Fitting a nanobody to a PqqD family protein

An aspartate on a helix of the target, a PqqD family protein, offers its charged side chain to the first binding loop of a nanobody. Beside it lies a largely nonpolar helical surface, bordered by a loop bearing a proline and a glutamate. All structures and binding effects described here are computed estimates, untested by experiment.

Target sequence: MTIEQAPVRTVYALEPDVRIRPLPEWAGALVYTPHSPDLHYLNTTAWTVLELCPGRTRDELAEAFVEFVGDTGVEPEQARELLADTVATLRKQHIIAETG

Starting nanobody: QVQLVESGGGLVQAGGSLRLSCAASGRTSSTIILGWFRQAPGKERDIVAAIMVPVGSTYYADSVKGRFTISRDNAKNTVYLQMNSLKPEDTAVYYCNAKTMSEFLDTAEDSWGQGTQVTVSS

Backbone model:
């Protein structure tokens, strides 16, 4: 019997029971993480990254973010570095995780 | 930056409807929020509705939920506010707003339209 394994697709998702309150007046959000209990303020960059994350792989998120900020004049490598730092923070805060 | 041109305001009887439009042009790819604020005489400018552009999710102030609908035409960078079941307390100048990612990627910069008057008579 031959077992064929499907390719693994690792994507970002919100951690369980995370609650998001958008603060559109400040282009940001409040996020509550009940399982590590804390309340986080997400500035504009963090909130943008959070909105782009669900269902995307690392490469898809990077492409989306670089494209999103493309008319700001920021170099793609600078955007990728900021994205990496932002994702690391959101993971450390237990807001997002990778699945798959 | 982003230029915003509003239209669709006017005078309407209570219970009536209006549709506001706002066309955005210029630097639009980094727009995070497109939305509507309103300001009645002697009051502060308050948020009415917004679209979080990256995903398309919407926000409504409690006072307008169920009566107003915000929508967006991505191809034209145009946002709409459909206002139904209008009440005299909806009387205000309505402003279109765009929040775009700053050049330093740390904050959002506001752009505002000229405002369009909505007057709801009883």
């Amino acid at each position: 019997m031959t077992i064929e394994q499907a390719p693994v697709r690792t994507v970002y998702a919100l951690e369980p029971d995370v609650r998001i309150r958008p603060l559109p007046e400040w282009a940001g959000a409040l996020v509550y993480t009940p399982h590590s209990p804390d309340l986080h303020y997400l500035n504009t960059t963090a909130w943008t990254v959070l909105e782009l994350c669900p269902g995307r792989t690392r490469d898809e998120l990077a492409e989306a973010f670089v494209e999103f900020v493309g008319d700001t004049g920021v170099e793609p490598e600078q955007a990728r570095e900021l994205l990496a730092d932002t994702v690391a923070t959101l993971r450390k805060q237990h807001i997002i995780a990778e699945t798959g | 930056q982003v230029q915003l041109v509003e239209s669709g305001g006017g005078l309407v009887q209570a219970g009536g409807s209006l549709r506001l439009s706002c066309a955005a042009s210029g630097r639009t790819s980094s727009t995070i929020i497109l939305g509507w604020f309103r300001q009645a005489p002697g009051k502060e400018r308050d948020i009415v509705a917004a679209i979080m552009v990256p995903v398309g999710s919407t926000y409504y102030a409690d006072s307008v939920k169920g009566r107003f609908t915000i929508s967006r035409d991505n191809a034209k960078n145009t946002v709409y506010l459909q206002m139904n079941s209008l009440k005299p307390e909806d009387t205000a100048v309505y402003y279109c707003n765009a929040k775009t990612m700053s050049e330093f990627l740390d904050t959002a910069e506001d752009s505002w339209g000229q405002g369009t008057q909505v007057t709801v008579s009883s």

Numbering is sequential along each chain, not by an antibody scheme. The aspartate is target D71, which meets binder R27, T28, S29 and S30 in CDR1. CDR2 rests against target P24, W47, E51, L52 and F68, while binder L105 in CDR3 sits among target V69, T72, V74 and L82. Every change is made in the binder, and each mutant is compared with the parent sequence, the best design up to that point.

For T28G+L105W, the predicted result is a large loss of binding. In the parent, the T28 backbone hydrogen-bonds to target D71, and L105 occupies its nonpolar patch. The mutant has no reliable bound model, so neither the flexible glycine nor the bulky tryptophan can be singled out.

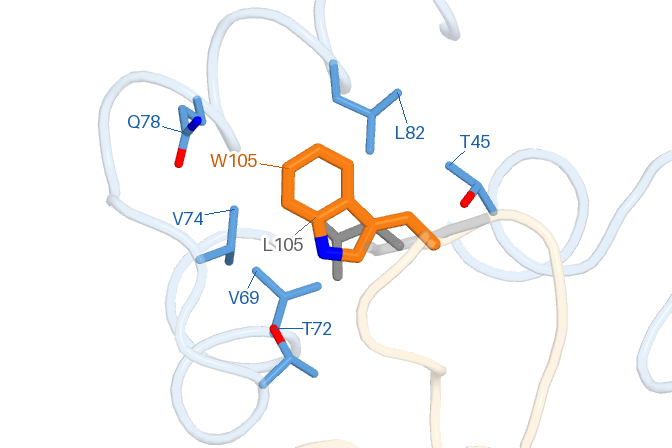
L105W near target T45, V69, T72, V74 and L82, with the old side chain gray, the new one orange and target residues blue. Throughout, dashed lines are the polar contacts of just the one model drawn; the description keeps to bonds found in a majority of the models.

The T31N+D106G mutant is expected to bind far more loosely. T31 in CDR1 only grazes target F68, as D106 in CDR3 does target N43, T44 and T45. The mutant cannot be placed with confidence, and such light contacts do not explain the loss.

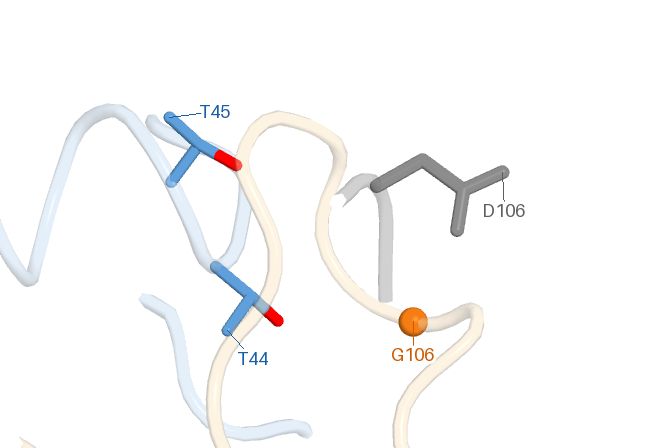
D106G near target T44 and T45, with the mutant laid onto the earlier design's pose.

I33V+E103R is predicted to help binding. The smaller valine in CDR1 keeps target A27 and W47 but leaves P24, while arginine in CDR3 brushes target T72 and V74 as glutamate did. Binder M101 gains packing against target V69 and T72, and binder R27 bonds to the target D71 backbone. Added positive charge may suit this acidic site, though the changes are not separated. Both enter the parent sequence.

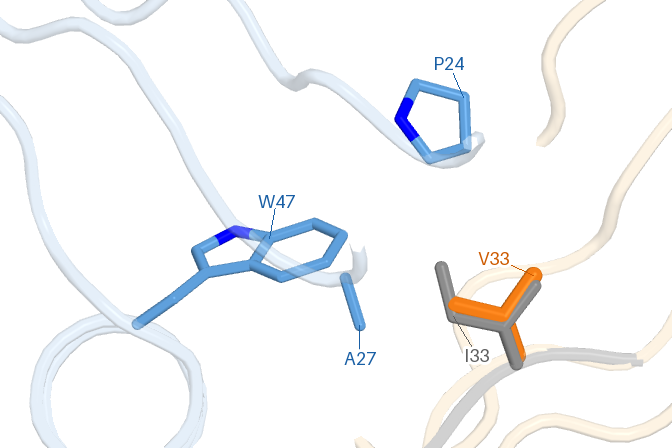
I33V beside target P24, A27 and W47.

When T28G+S30Y is modeled, it hurts binding. S30 hydrogen-bonds to target D71 and, backbone to backbone, to target F68; tyrosine merely leans on target D71 and T72. Position 28 loses steady contact, and binder R27 loses its salt bridge to D71. A large ring probably cannot approach the helix as serine does.

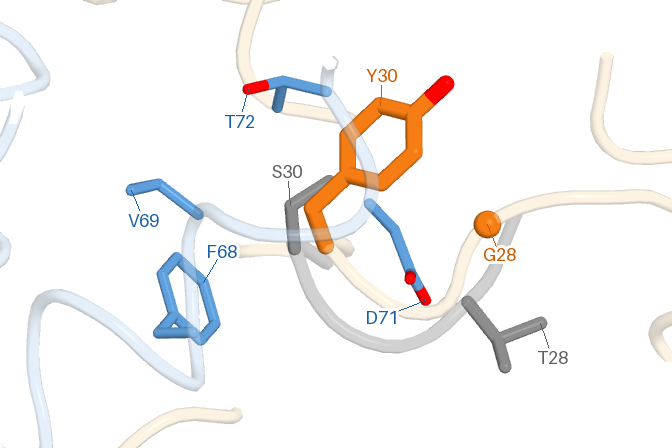
S30Y and T28G near target F68, V69, D71 and T72.

After R27Q+S30L, predicted binding deteriorates sharply, and no dependable complex emerges. Glutamine lacks the charge that pairs R27 with target D71, and leucine lacks the hydroxyl of S30. Removing both plausibly leaves the aspartate short of partners.

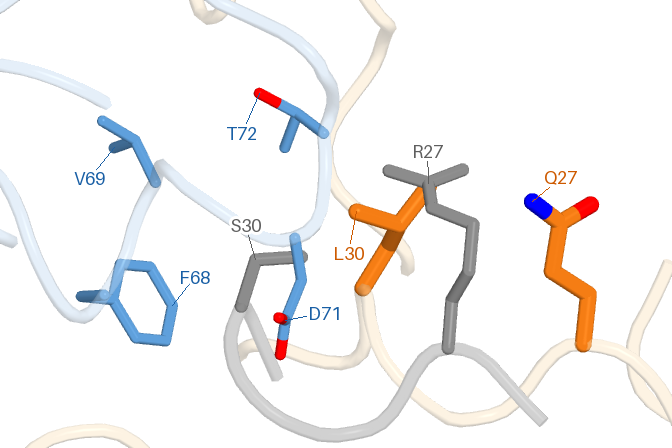
S30L and R27Q near target F68, V69, D71 and T72.

P54R+L105V is a weaker binder in the model. P54 in CDR2 touches target E51, L52 and F68, of which arginine keeps only F68. Valine at 105 holds target T45 through its backbone but reaches only L82 in the nonpolar patch. CDR1 also loses bonds to target D71. Poorer packing at either changed position could contribute.

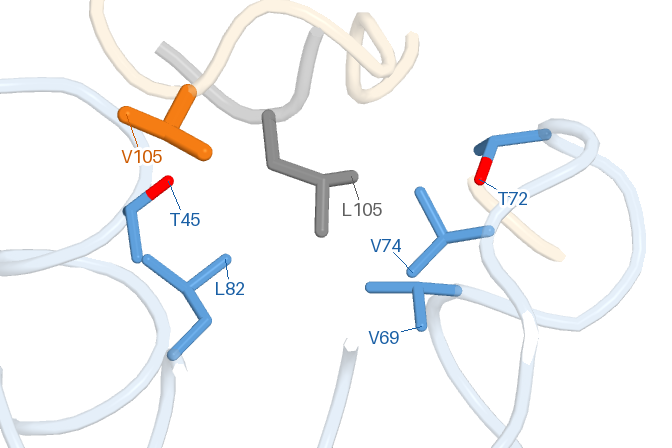
L105V among target T45, V69, T72, V74 and L82.

For I32V+V33M, the computed result is parity with the parent sequence, which is retained. Both CDR1 positions lose target W47. V32 keeps target T44 and F68, while methionine exchanges target A27 for P24. This surface seems to accept more than one arrangement of nonpolar side chains.

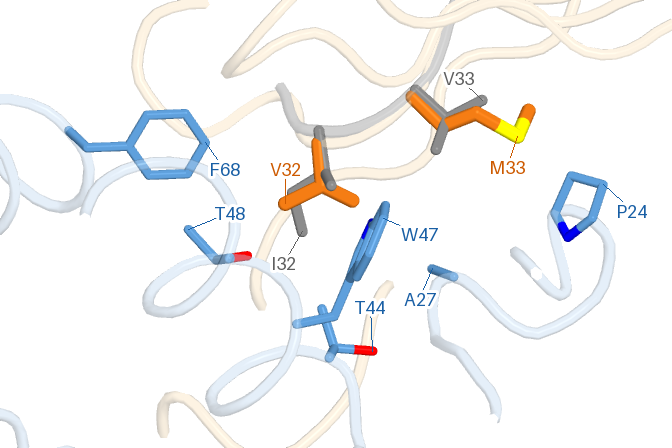
I32V and V33M near target P24, A27, T44, W47 and F68.

The Y59V+L105S mutant is expected to bind much more loosely and yields no trustworthy complex. Valine removes the CDR2 ring that rests on target P24, and serine puts a small polar group where leucine met target V69, V74 and L82. Lost hydrophobic burial is a likely cause.

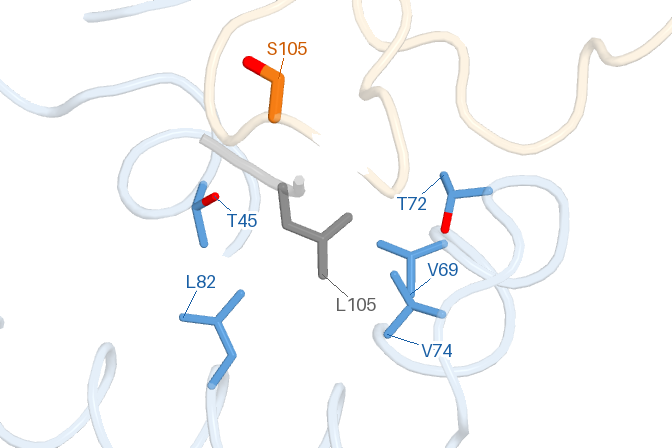
L105S near target V69, V74 and L82, with the mutant laid onto the earlier design's pose.

S29K+L105F is predicted to be about neutral and is not kept. Lysine gives up the serine side chain's hydrogen bond to target D71 but forms a salt bridge with target E67. Phenylalanine covers target V69, V74 and L82, though not T72. The patch can evidently house a ring, although opposing effects of the two changes might be cancelling.

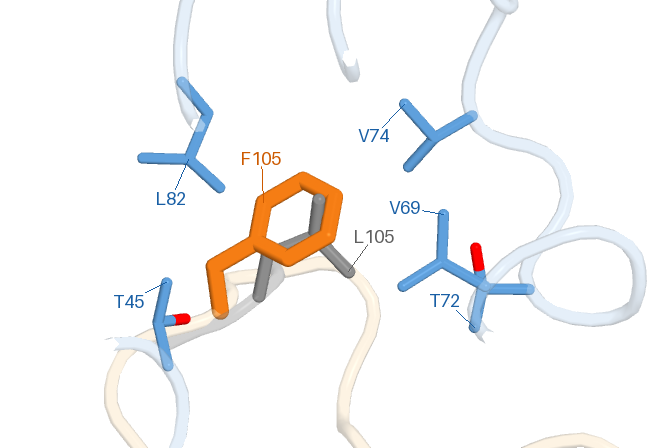
L105F among target T45, V69, T72, V74 and L82.

When T28G+V55T is modeled, it helps binding. Threonine in CDR2 keeps valine's branched shape against target E51 and adds a hydrogen bond to it. G28 only skims target D71, and binder R27 loses its hold there, but binder S29 gains bonds to the target backbone at F68 and D71, and the binder S30 backbone bonds to D71. Either loop could supply the benefit, and both changes are carried forward.

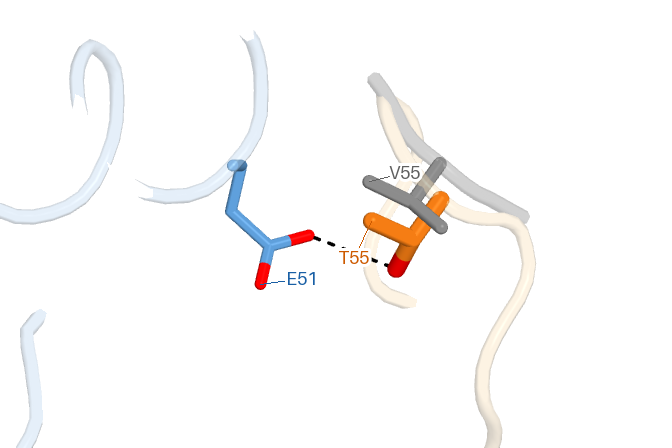
V55T beside target E51.

After L105W+T107I, computed binding deteriorates greatly. Tryptophan keeps target V69, V74 and L82 but loses T72 and the backbone-to-backbone bond with target T45. Position 107 in CDR3 stays at the fringe of target T44. Binder S30 loses packing on target F68 and its bonds to D71, suggesting that a change in CDR3 can unsettle CDR1.

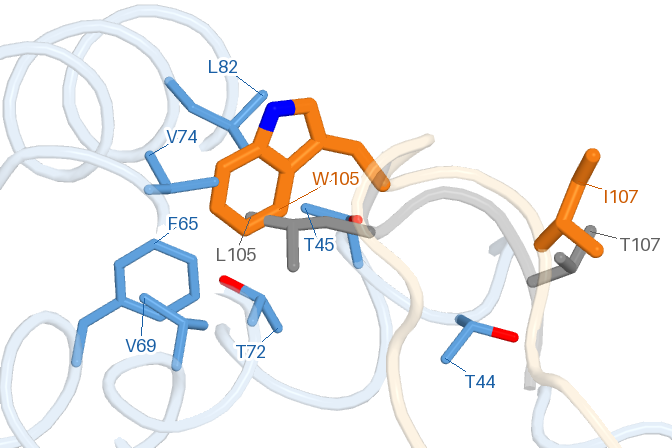
L105W and T107I near target T44, T45, V69, V74 and L82.

G28R+A108Q is predicted to be a weaker binder. Arginine forms no salt bridge with target D71, while glutamine in CDR3 settles against target A27. Binder S29 loses its bond to the D71 backbone, and binder L105 its backbone pairing with target T45. These losses may outweigh the added packing.

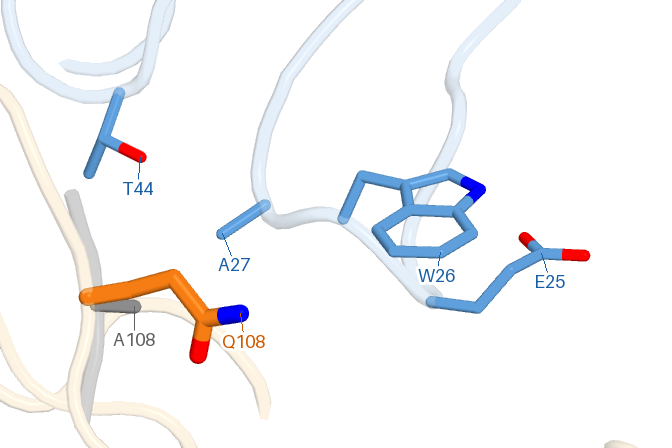
A108Q near target E25, W26, A27 and T44.

For S29D+A50P, the estimated result is a large loss of binding, with no reliable bound structure. Aspartate would bring a negative charge next to target D71, where serine makes hydrogen bonds. Proline could distort the start of CDR2, where A50 touches target P24. Either might suffice.

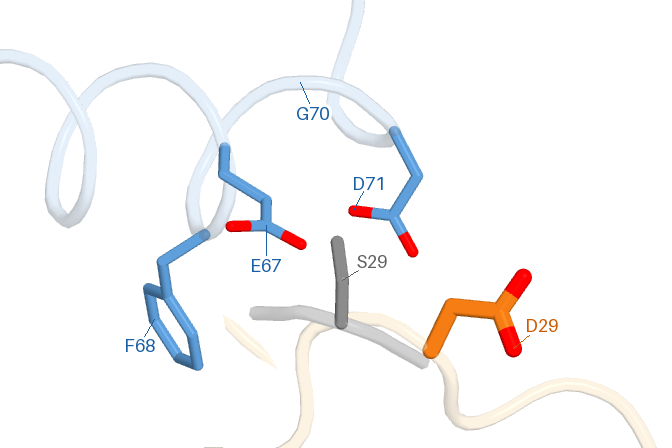
S29D near target E67, F68, G70 and D71.

The S102I+D106G mutant is expected to bind far more loosely. Position 102 in CDR3 remains marginal to target T72, and glycine actually gains backbone bonds to target T44 and T45. However, binder S30 loses its packing and backbone pairing with target F68. Both mutants containing D106G fare badly, so the aspartate may support the loop's shape, although it never changes alone.

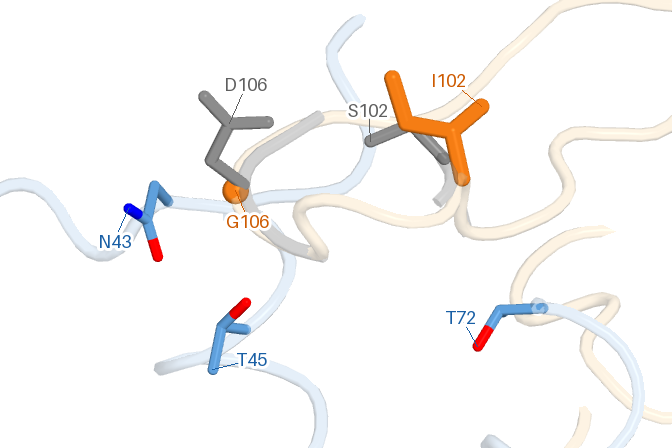
D106G and S102I near target N43, T45 and T72.

S29F+T55H is predicted to hurt binding severely. Phenylalanine lies against target D71 without any of serine's hydrogen bonds, and neighboring binder S30 loses its bonds to D71 too. Histidine touches the target's E51 and P54 but lacks threonine's bond to E51. Bulk appears a poor substitute for close polar contacts here.

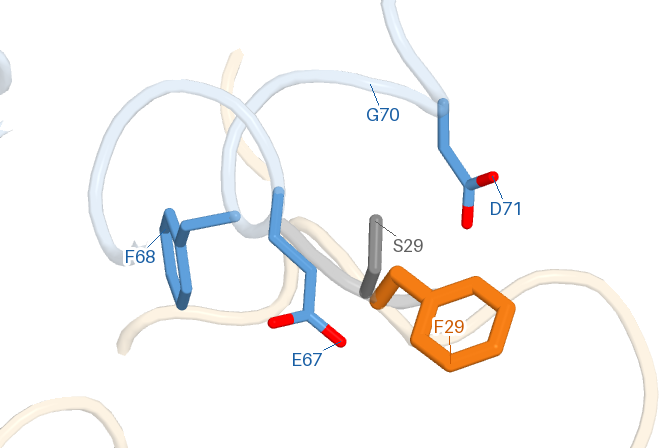
S29F near target E67, F68, G70 and D71.

When P54I+L105W is modeled, it helps binding, and both changes join the parent sequence. Isoleucine retains proline's contacts with target E51, L52 and F68 and extends to T48. Tryptophan covers target V69, V74 and L82, this time preserving the backbone pairing with T45, while binder R27 regains its bond to the target D71 backbone. Since earlier L105W mutants fare badly, the ring's value probably depends on its companions, perhaps on the fuller packing of I54.

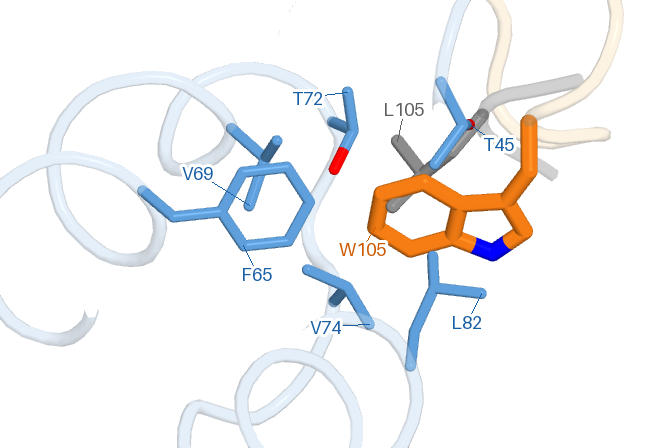
L105W among target T45, F65, V69, T72, V74 and L82.

After A50Y+D106L, predicted binding deteriorates steeply. Tyrosine touches target P24 as alanine did, while leucine keeps the backbone bond to target T44 but loses N43. Binder M52 parts from target P22, and binder W105 from target V69. Crowding at 50 or removal of the aspartate could be responsible.

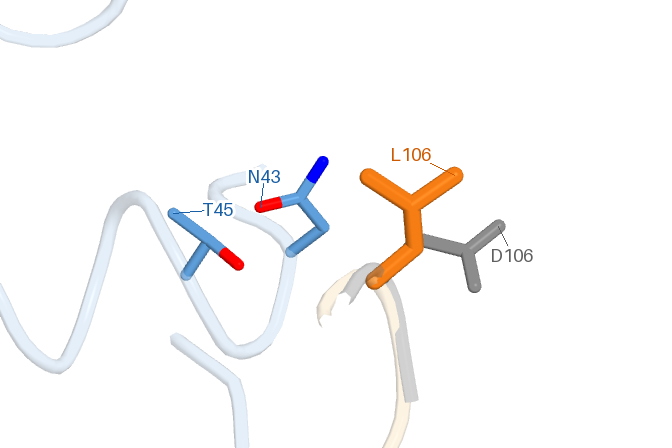
D106L near target N43 and T45.

S30Y+S102D is a much weaker binder in the model. Tyrosine again trades hydrogen bonds with target F68 and D71 for packing on D71 and T72, and binder R27 and S29 also lose bonds to that helix. D102 finds no lasting partner. The recurring pattern supports a need for serine at 30, though extra negative charge may also cost something.

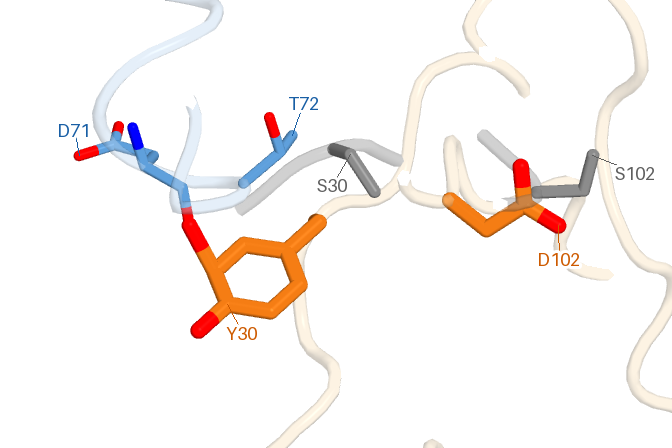
S30Y and S102D near target D71 and T72, with the old binder laid onto the new pose.

For G28T+T55V, the computed result is parity, and the parent sequence stands. T28 recovers its backbone bond to target D71, and valine rests on target E51, to which T55 no longer hydrogen-bonds in this parent. Reversing a once helpful pair thus makes little difference, suggesting that its benefit depends on the surrounding sequence.

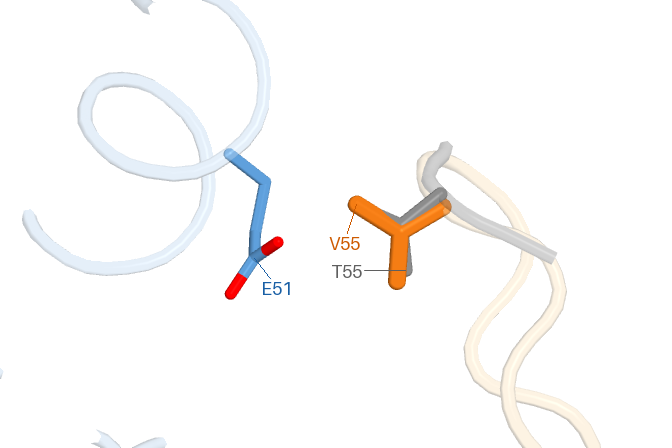
T55V beside target E51.

The best design overall carries T28G+I33V+P54I+V55T+E103R+L105W. It is predicted to bind far better than the starting nanobody, and its interface is modeled with confidence.

Final sequence: QVQLVESGGGLVQAGGSLRLSCAASGRGSSTIVLGWFRQAPGKERDIVAAIMVITGSTYYADSVKGRFTISRDNAKNTVYLQMNSLKPEDTAVYYCNAKTMSRFWDTAEDSWGQGTQVTVSS

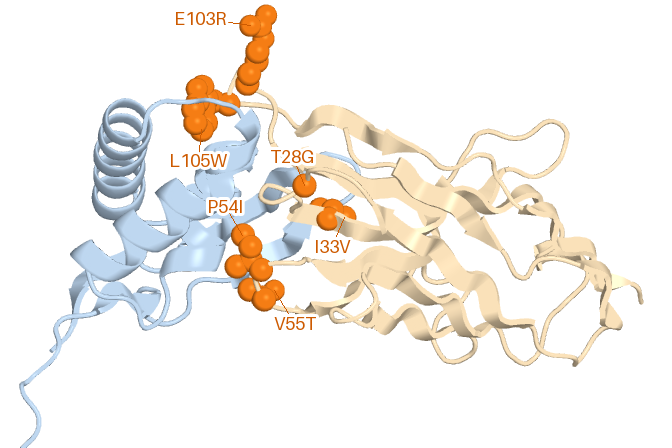
The whole final complex, with the target pale blue, the binder pale orange and side chains that differ from the start as orange spheres.

The predictions favor a binder that meets target F68 and D71 with small hydrogen-bonding residues, especially serine at 30. Serine also suits binder position 29, where lysine appears tolerable, whereas the salt bridge from binder R27 is dispensable in some settings. Across the middle of the site, they favor nonpolar side chains at binder positions 32, 33, 52, 54 and 101, covering target P24, W47, T48, L52 and F68, with threonine or valine at 55 against target E51. Binder A50 and Y59 flank target P24, and binder F37, I47 and K99 meet target E25.

At binder position 105, the models favor a sizable hydrophobic residue that reaches target V69, V74 and L82 while its backbone bonds to T45, followed by aspartate at 106. Leucine and phenylalanine both serve, and tryptophan does so only in some combinations. Because all changes come in pairs, the warnings are inferences: avoid aromatic or acidic residues at 29, bulk at 30, proline or tyrosine at 50, small side chains at 105 and replacement of D106. Above all, the predictions favor packing that leaves the hydrogen bonds between CDR1 and the target helix in place.